# Shaping a nanobody against a DUF5655 protein

The starting design is a 115-residue nanobody that sits across a helix and a neighbouring loop of its target, a DUF5655 domain-containing protein from unclassified Candidatus Peregrinibacteria.

Target sequence: MILICRSILKKELNPLKDYFSMEVVIESILKAQKGLGEEIKGSPMKNSKLVKVYLTGKRCAVRVVHLLLVNKNHWIPLVLRLKKDKQVGENISIHNPAFKKLLEKNIDLVLEDLKNGDYKSLSLL

Starting design: QVQLQESGGGLVQAGGSLRLSCAVSGITYGYYLMYWYRQAPGKQRELVAIIRNDGNTKYADSAKGRFTISRDNTKNTVYLQMDNLKPEDTAVYYCNAYYDLVNYWGQGTQVTVSS

In silico complex, binder last:
């Protein structure tokens, strides 16, 4: 199951709609499920993981970070950036202060959206 | 294992102030959101204030300019400072944590504002 939180749609997906679509989000999750993602530290819950995935496209490289709820196998997009974004996209690491600040903010927004039911669900095949 | 305990309620004259406290125990890892709600007799429970992990706050219209939510992470305690209290603020006030996809509630503390 993929959960697209309203805050993530507004703040992460919509600003980049000219570069990628929901298909890119789905592809990144499928890649992570094949073991081609990298776990990063700072997960907000006991039974969860933060998974980053790099995608290479025709025009640009894309960086995606997902929250995986392990017990339910629910995937929640948190951060979407182009690699050329110098503050975040070039360095997706908890040691990058710009990324860490963005990640912590987006975790809070996702938690609010989950509490309030402000998300759409997509099935994984 | 997660427990929330409110304190600081009581009887106060209109125009007065109270400070509510919510002590949080049993959270050793991860992110949680903290809320104050209130429920007056015969009414539905309503949101009063939110404090997020990054320190950002949000208030209901009825609380703006009079109430201040804050937290002390060294004591794992969340506060609600209530100033210029009015009789319509009379309610049971509840502390709420959203943690690990579950809502945890305190027992509530009574606030009564006399005219």
């Amino acid at each position: 199951m993929i959960l697209i939180c309203r805050s993530i749609l507004k703040k992460e997906l919509n600003p980049l709609k000219d570069y990628f679509s929901m298909e890119v989000v789905i592809e990144s999750i499928l890649k992570a499920q094949k073991g081609l993602g990298e776990e990063i530290k700072g997960s907000p819950m006991k039974n969860s993981k933060l998974v980053k995935v790099y995608l290479t496209g025709k025009r640009c490289a894309v960086r995606v970070v997902h929250l995986l709820l392990v017990n339910k196998n629910h995937w929640i997009p948190l951060v979407l950036r182009l690699k050329k974004d110098k503050q975040v996209g070039e360095n997706i690491s908890i040691h990058n202060p710009a990324f860490k600040k963005l990640l912590e903010k987006n975790i809070d927004l996702v938690l609010e959206d989950l509490k309030n039911g402000d998300y759409k669900s997509l099935s994984l095949l | 294992q997660v427990q929330l305990q409110e304190s600081g309620g009581g009887l106060v004259q209109a125009g007065g102030s109270l400070r509510l406290s919510c002590a949080v125990s049993g959270i050793t890892y991860g992110y949680y959101l903290m809320y104050w709600y209130r429920q007056a007799p015969g009414k539905q429970r309503e949101l009063v204030a939110i404090i997020r992990n990054d320190g950002n706050t949000k208030y209901a219209d009825s609380a703006k300019g009079r109430f201040t939510i804050s937290r002390d992470n060294t004591k794992n305690t969340v506060y609600l400072q209530m100033d210029n209290l009015k009789p319509e603020d009379t309610a049971v006030y509840y502390c709420n944590a959203y943690y690990d996809l579950v809502n945890y509630w305190g027992q509530g503390t009574q606030v009564t504002v006399s005219s």

Numbering runs sequentially along each chain, without an antibody scheme. In the binder's CDR1, Tyr29 and Tyr31 meet the target loop, Ser43 to Lys46, while Leu33 rests on the helix. CDR2 faces the helix's acidic Asp108 and Glu112, and Tyr98 in CDR3 covers target Leu111, Leu114 and Lys115.

All structures and binding outcomes here are computer predictions, not measurements. Each variant makes one or two swaps in the baseline, the best binder so far, which changes only where stated.

## Where the helix meets the loop

Q: Weaker or stronger: the binder with L33I?

A: Neither, as predicted, so Leu33 stays. Isoleucine keeps leucine's contacts with target Leu111 and Glu112 and adds Asp108, while binder Tyr31 reaches target Leu111. These similarly sized hydrophobic side chains seem interchangeable here.

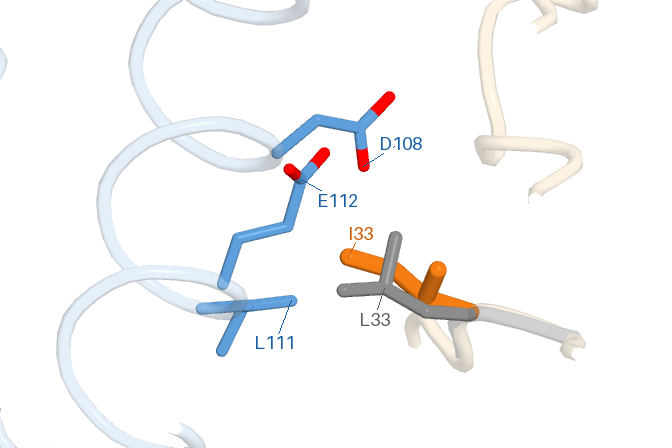
L33I, with the old side chain gray, the new one orange, and target Asp108, Leu111 and Glu112 blue. These views use one predicted model apiece and draw its polar contacts as dashes; some don't hold up in repeat predictions, and the text doesn't count them.

Q: Does G30W with R52V weaken or strengthen binding?

A: It weakens predicted binding. Tryptophan covers target Pro44, Met45 and Lys46, where glycine only grazes Pro44, but binder Tyr29 loses its hydrogen bond to the loop. Valine gives up arginine's salt bridge to target Glu112, which binder Lys58 takes over. Either swap could be responsible.

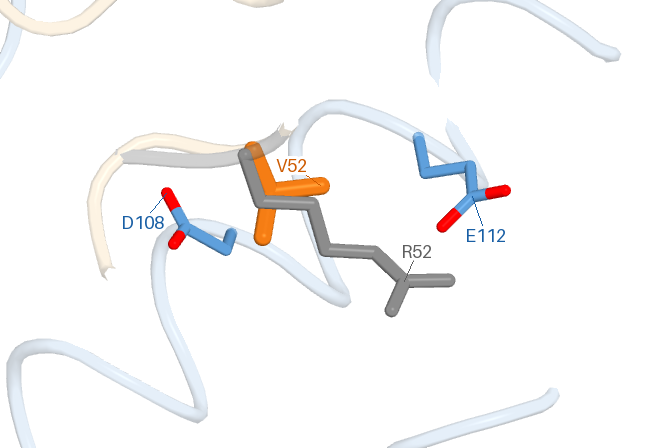
R52V beside target Asp108 and Glu112.

Q: Is Y29S bad news for binding?

A: Yes, predicted binding falls. Tyrosine hydrogen-bonds to the backbone of target Ser43 and lies against Met45 and Lys46. Serine keeps no lasting contact, probably because it is too short.

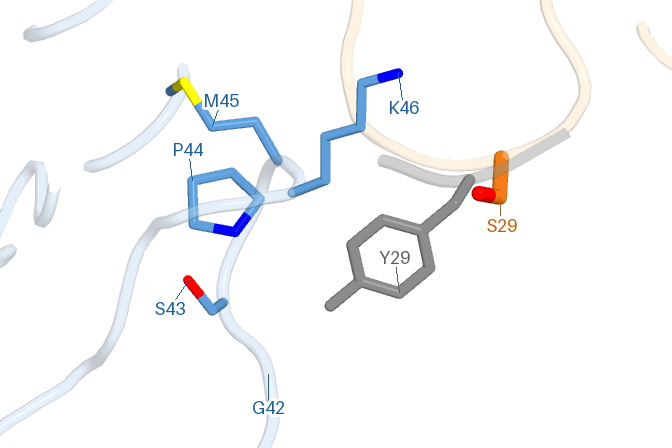
Y29S beside the target stretch from Gly42 to Lys46.

Q: In brief, what does R52Y with D100F do to binding?

A: A large predicted decline. Tyrosine trades the salt bridge to target Glu112 for a hydrogen bond. Phenylalanine settles on target Met45 and Lys46, where aspartate makes little contact, and may displace binder Tyr29, which loses Ser43 and Met45. Binder Asp54 also loses its backbone hydrogen bond to target Asp108.

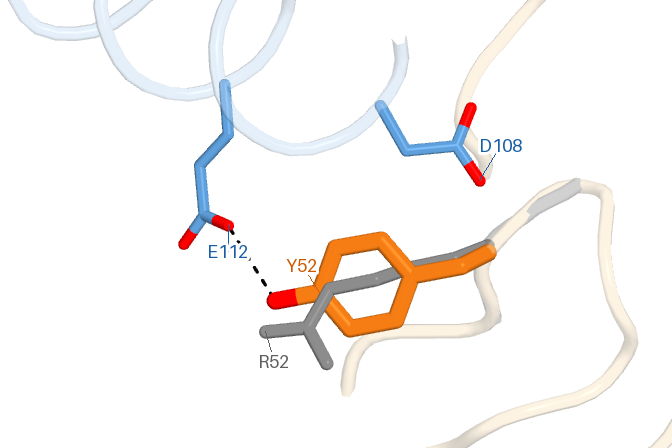
R52Y beside target Asp108 and Glu112.

Q: True or false: Y29K with Y31D makes a weaker binder?

A: True, far weaker in the prediction. Charged side chains replace two rings that lie on the target loop and Ile107. Lost packing is a plausible cause, but the binder cannot be placed reliably enough to tell.

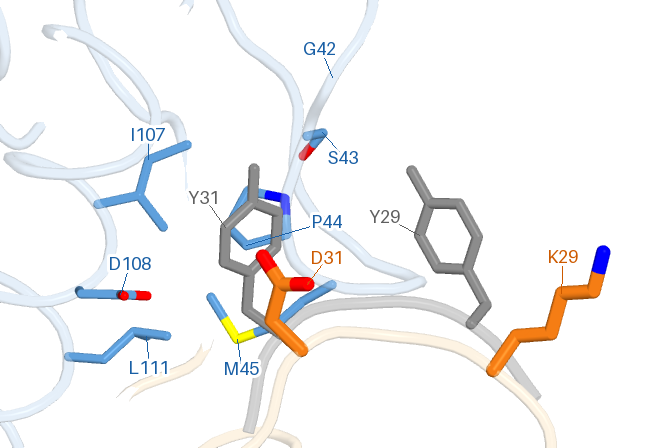
Y31D and Y29K near target Ser43, Pro44, Met45 and Ile107.

## The helix's acidic side and its neighbours

Q: Weaker or stronger: the binder with R52H?

A: Stronger, by prediction, and R52H enters the baseline. Histidine still touches target Asp108 and hydrogen-bonds to Glu112 in place of arginine's salt bridge. Two other bridges appear: binder Lys58 to target Glu112, and binder Asp54 to target Lys105. The compact polar ring may give its neighbours room to pair up.

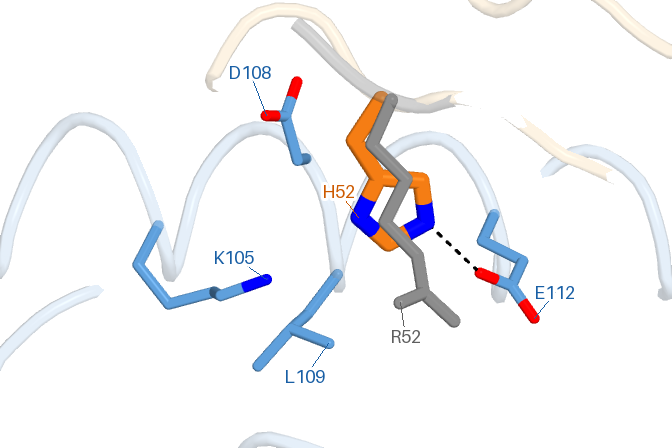
R52H among target Lys105, Asp108, Leu109 and Glu112.

Q: Does L33I with Y98D weaken or strengthen binding?

A: It greatly weakens predicted binding, leaving no dependable pose. L33I alone is neutral in the starting design, so suspicion falls on Y98D, which replaces the ring covering target Leu111 and Leu114 with a small acid.

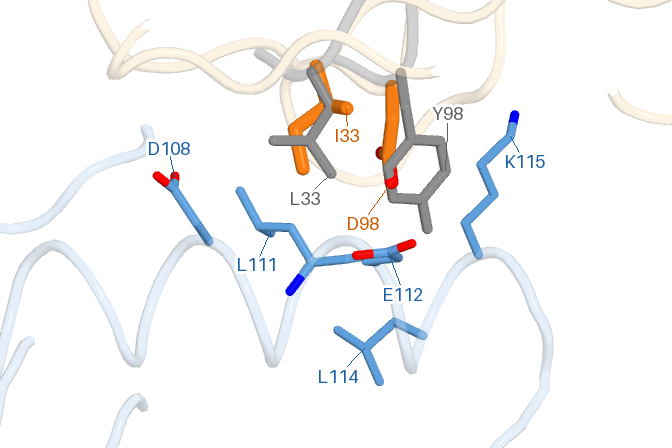
L33I and Y98D with target Asp108, Leu111, Glu112, Leu114 and Lys115.

Q: Is Y29L with L33I bad news for binding?

A: Yes, predicted binding drops sharply. Binder Ile33 touches the same helix residues as before, but Leu29 loses tyrosine's hold on the target loop, suggesting that hydrophobicity alone is insufficient there. The bridge from binder Asp54 to target Lys105 also disappears.

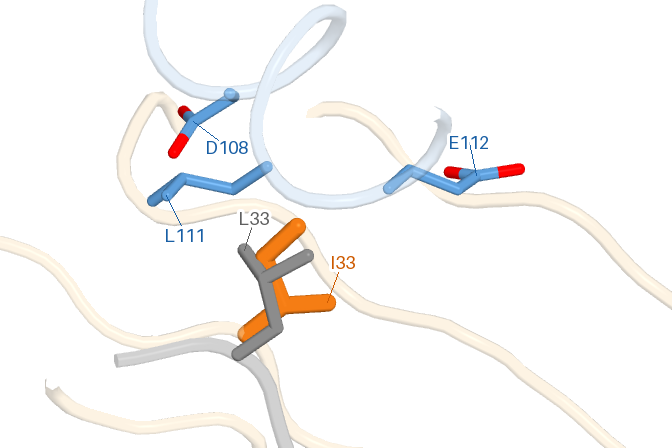
L33I against target Asp108, Leu111 and Glu112.

Q: In brief, what does Y31M with N96R do to binding?

A: A steep predicted decline, with the binder's placement uncertain. Methionine removes the ring on target Pro44 and Ile107. Arginine brings positive charge where asparagine hydrogen-bonds to target Lys115. Poorer packing, repulsion or both may be involved.

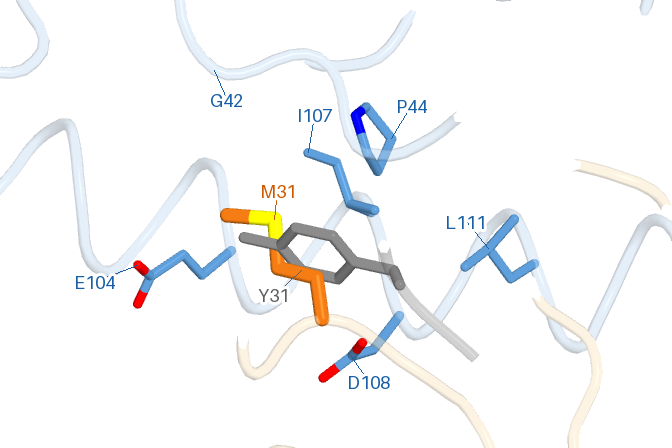
Y31M near target Pro44, Ile107, Asp108 and Leu111.

Q: True or false: D54K with D100N makes a weaker binder?

A: False, it is predicted to be stronger, and both swaps join the baseline. Lysine gives up aspartate's bridge to target Lys105 for one to Glu104, and removes a negative charge beside Asp108 while keeping the backbone hydrogen bond to it. Binder Asn53 retains only its backbone bond to target Asp108, while binder Tyr31 gains contact with Asp108 and Leu111. Binder Asn100 merely brushes the loop, so charge matching at position 54 is the likelier cause, though neither swap is tested alone.

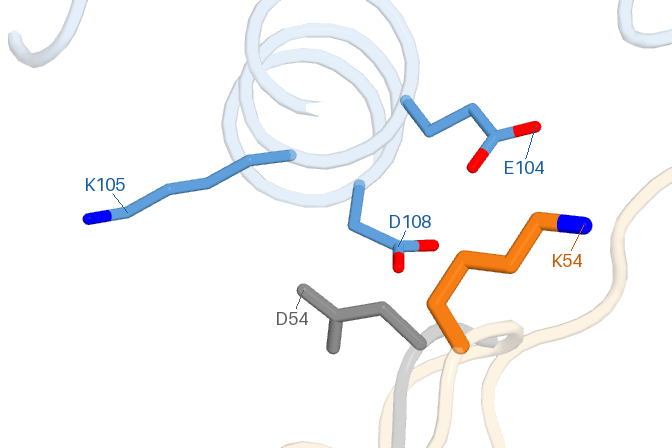
D54K beside target Glu104, Lys105 and Asp108.

Q: Weaker or stronger: the binder with N53K?

A: Much weaker, as modelled. The new lysine hardly reaches target Asp108, and binder positions 53 and 54 both lose their backbone hydrogen bonds to it. Added positive charge apparently cannot make up for a disturbed backbone fit.

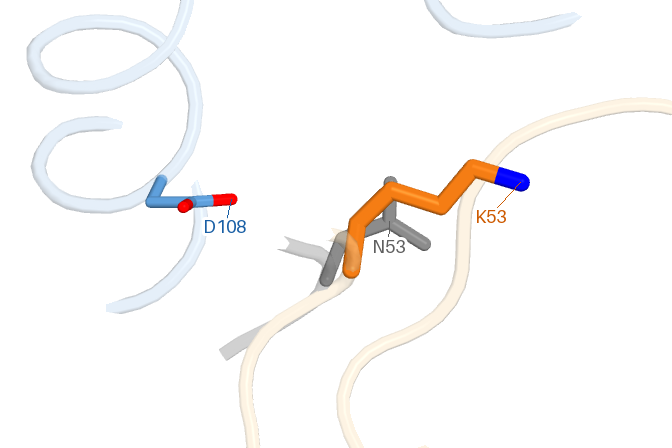
N53K beside target Asp108.

## The helix's hydrophobic face and the adjoining loop

Q: Does Y29L with Y98L weaken or strengthen binding?

A: It weakens predicted binding severely, and no trustworthy pose emerges. The binder loses one ring from the target loop and another from the helix. Leucine may lack the necessary breadth, but the two effects cannot be separated.

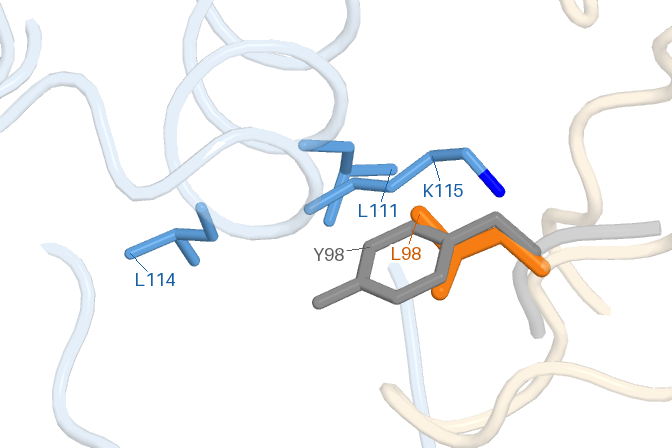
Y98L near target Leu111, Leu114 and Lys115.

Q: Is Y98I bad news for binding?

A: Yes, the predicted loss is large. With no reliable placement, the new contacts are unknown. Still, this single swap suggests that a branched hydrophobic side chain cannot replace tyrosine's flat ring across target Leu111, Leu114 and Lys115.

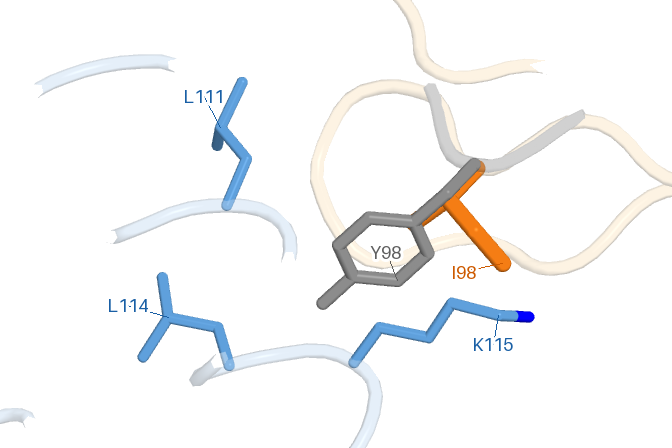
Y98I laid onto the baseline's pose, with target Leu111, Leu114 and Lys115.

Q: In brief, what does Y98Q do to binding?

A: A large predicted decline, again without a settled pose. Glutamine can form hydrogen bonds, but its flexible polar side chain is probably a poor cover for the target leucines that tyrosine rests on.

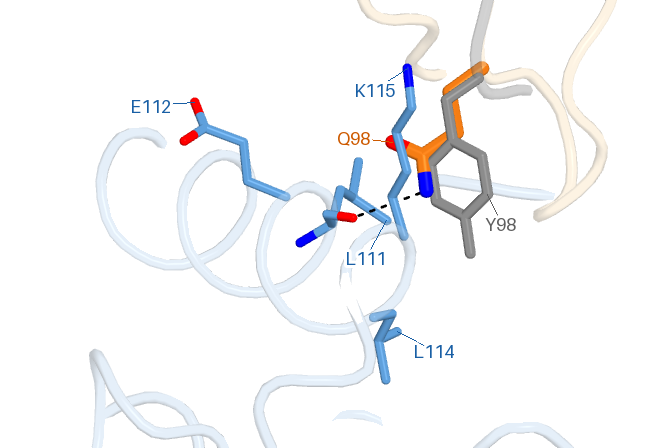
Y98Q near target Leu111, Glu112, Leu114 and Lys115.

Q: True or false: G30I with Y31V makes a weaker binder?

A: True, it is expected to be much weaker. Valine keeps only packing on target Pro44, losing tyrosine's helix contacts and backbone hydrogen bond, and isoleucine finds no stable partner. Hydrogen bonds from binder Tyr29, Asn53 and Lys54 vanish too, suggesting a disturbance that spreads into CDR2.

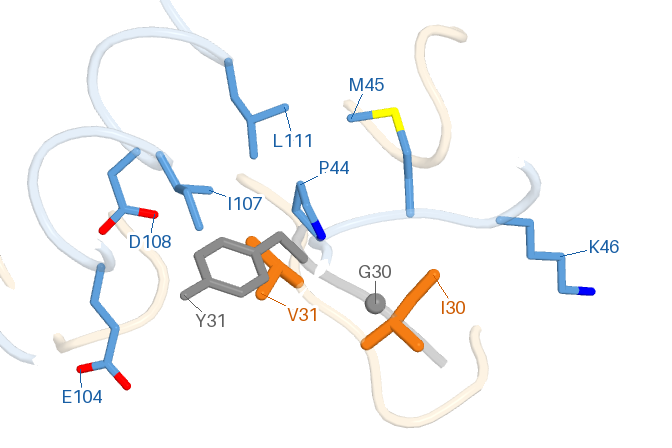
Y31V and G30I near target Pro44, Met45, Ile107 and Asp108.

Q: Weaker or stronger: the binder with Y31W and V102Q?

A: Stronger in the prediction, and the baseline takes both swaps. Tryptophan keeps the backbone hydrogen bond to target Pro44 and all of tyrosine's packing, then extends to Glu104. Binder position 102 has no lasting target contact before or after, so the larger ring is the probable, though unisolated, cause.

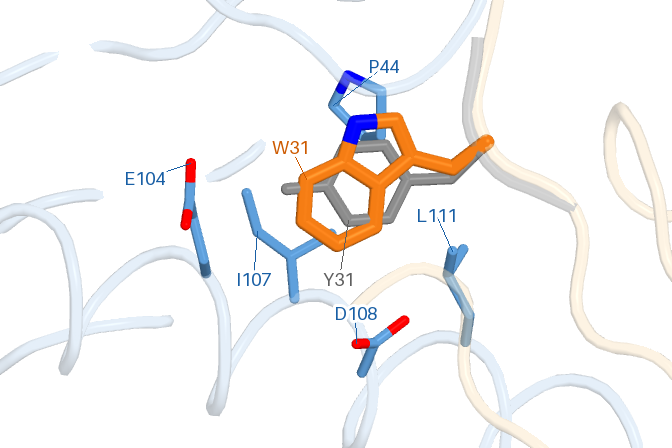
Y31W among target Pro44, Glu104, Ile107, Asp108 and Leu111.

Q: Does L33Y weaken or strengthen binding?

A: It sharply weakens predicted binding and leaves the pose in doubt. The space against target Leu111 and Glu112 accepts leucine or isoleucine, but may be too tight for tyrosine.

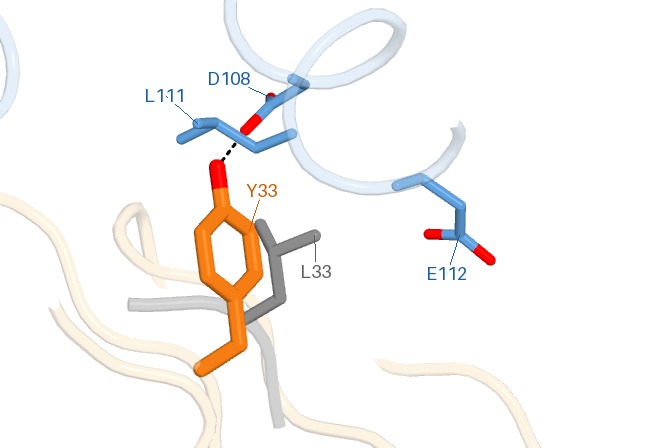
L33Y near target Asp108, Leu111 and Glu112.

Q: Is Y29N with Y98D bad news for binding?

A: Yes, computed binding is far weaker. Asparagine lets go of the target loop, and aspartate touches target Lys115 but neither leucine. Binder Trp31 gains a hydrogen bond to target Asp108 but loses its backbone bond to Pro44. Both ends of the interface seem to loosen.

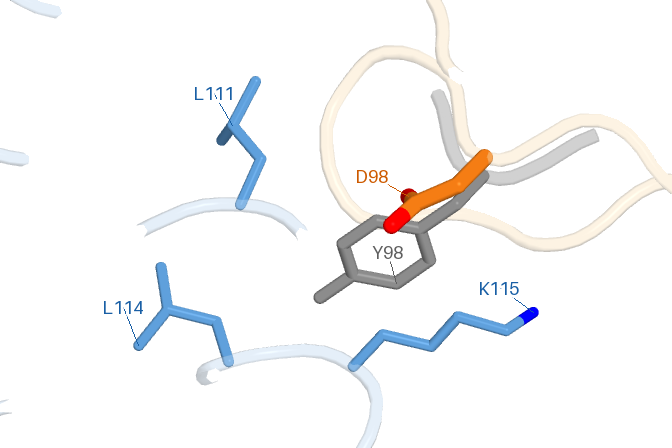
Y98D beside target Leu111, Leu114 and Lys115.

## The whole interface

The best design carries Y31W, R52H, D54K, D100N and V102Q. It is predicted to bind far better than the starting design, and its interface is modelled with confidence.

Final design: QVQLQESGGGLVQAGGSLRLSCAVSGITYGWYLMYWYRQAPGKQRELVAIIHNKGNTKYADSAKGRFTISRDNTKNTVYLQMDNLKPEDTAVYYCNAYYNLQNYWGQGTQVTVSS

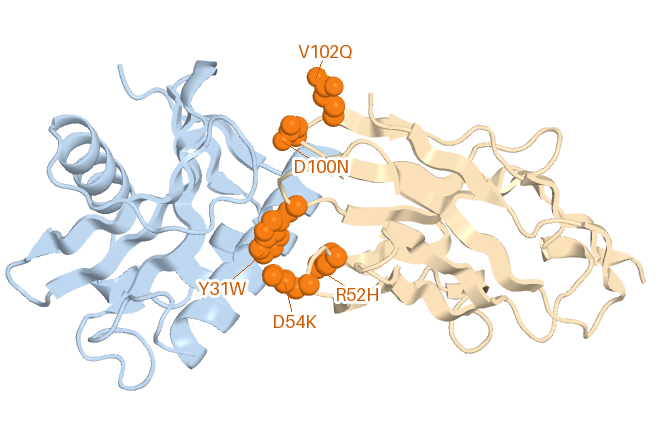
The final complex, with the target pale blue, the binder pale orange and side chains that differ from the start as orange spheres.

The predictions favor three aromatic anchors on the binder: Tyr29 on the target loop, Trp31 spanning loop and helix, and Tyr98 over the helix's leucines. Binder position 33 suits a medium-sized aliphatic side chain. Binder Tyr35, Asn96 and Asn103 surround target Lys115, though none is tested alone.

Along the helix's acidic side, the favored binder has compact, polar His52, with Lys54 and Lys58 pairing with target Glu104 and Glu112. It keeps Asn53, whose backbone joins that of Lys54 in holding target Asp108.

The predictions argue against non-aromatic replacements for the anchors, tyrosine at binder position 33 and lysine at 53. Bulky side chains at binder positions 30 and 100 are also suspect, although they appear only alongside other swaps.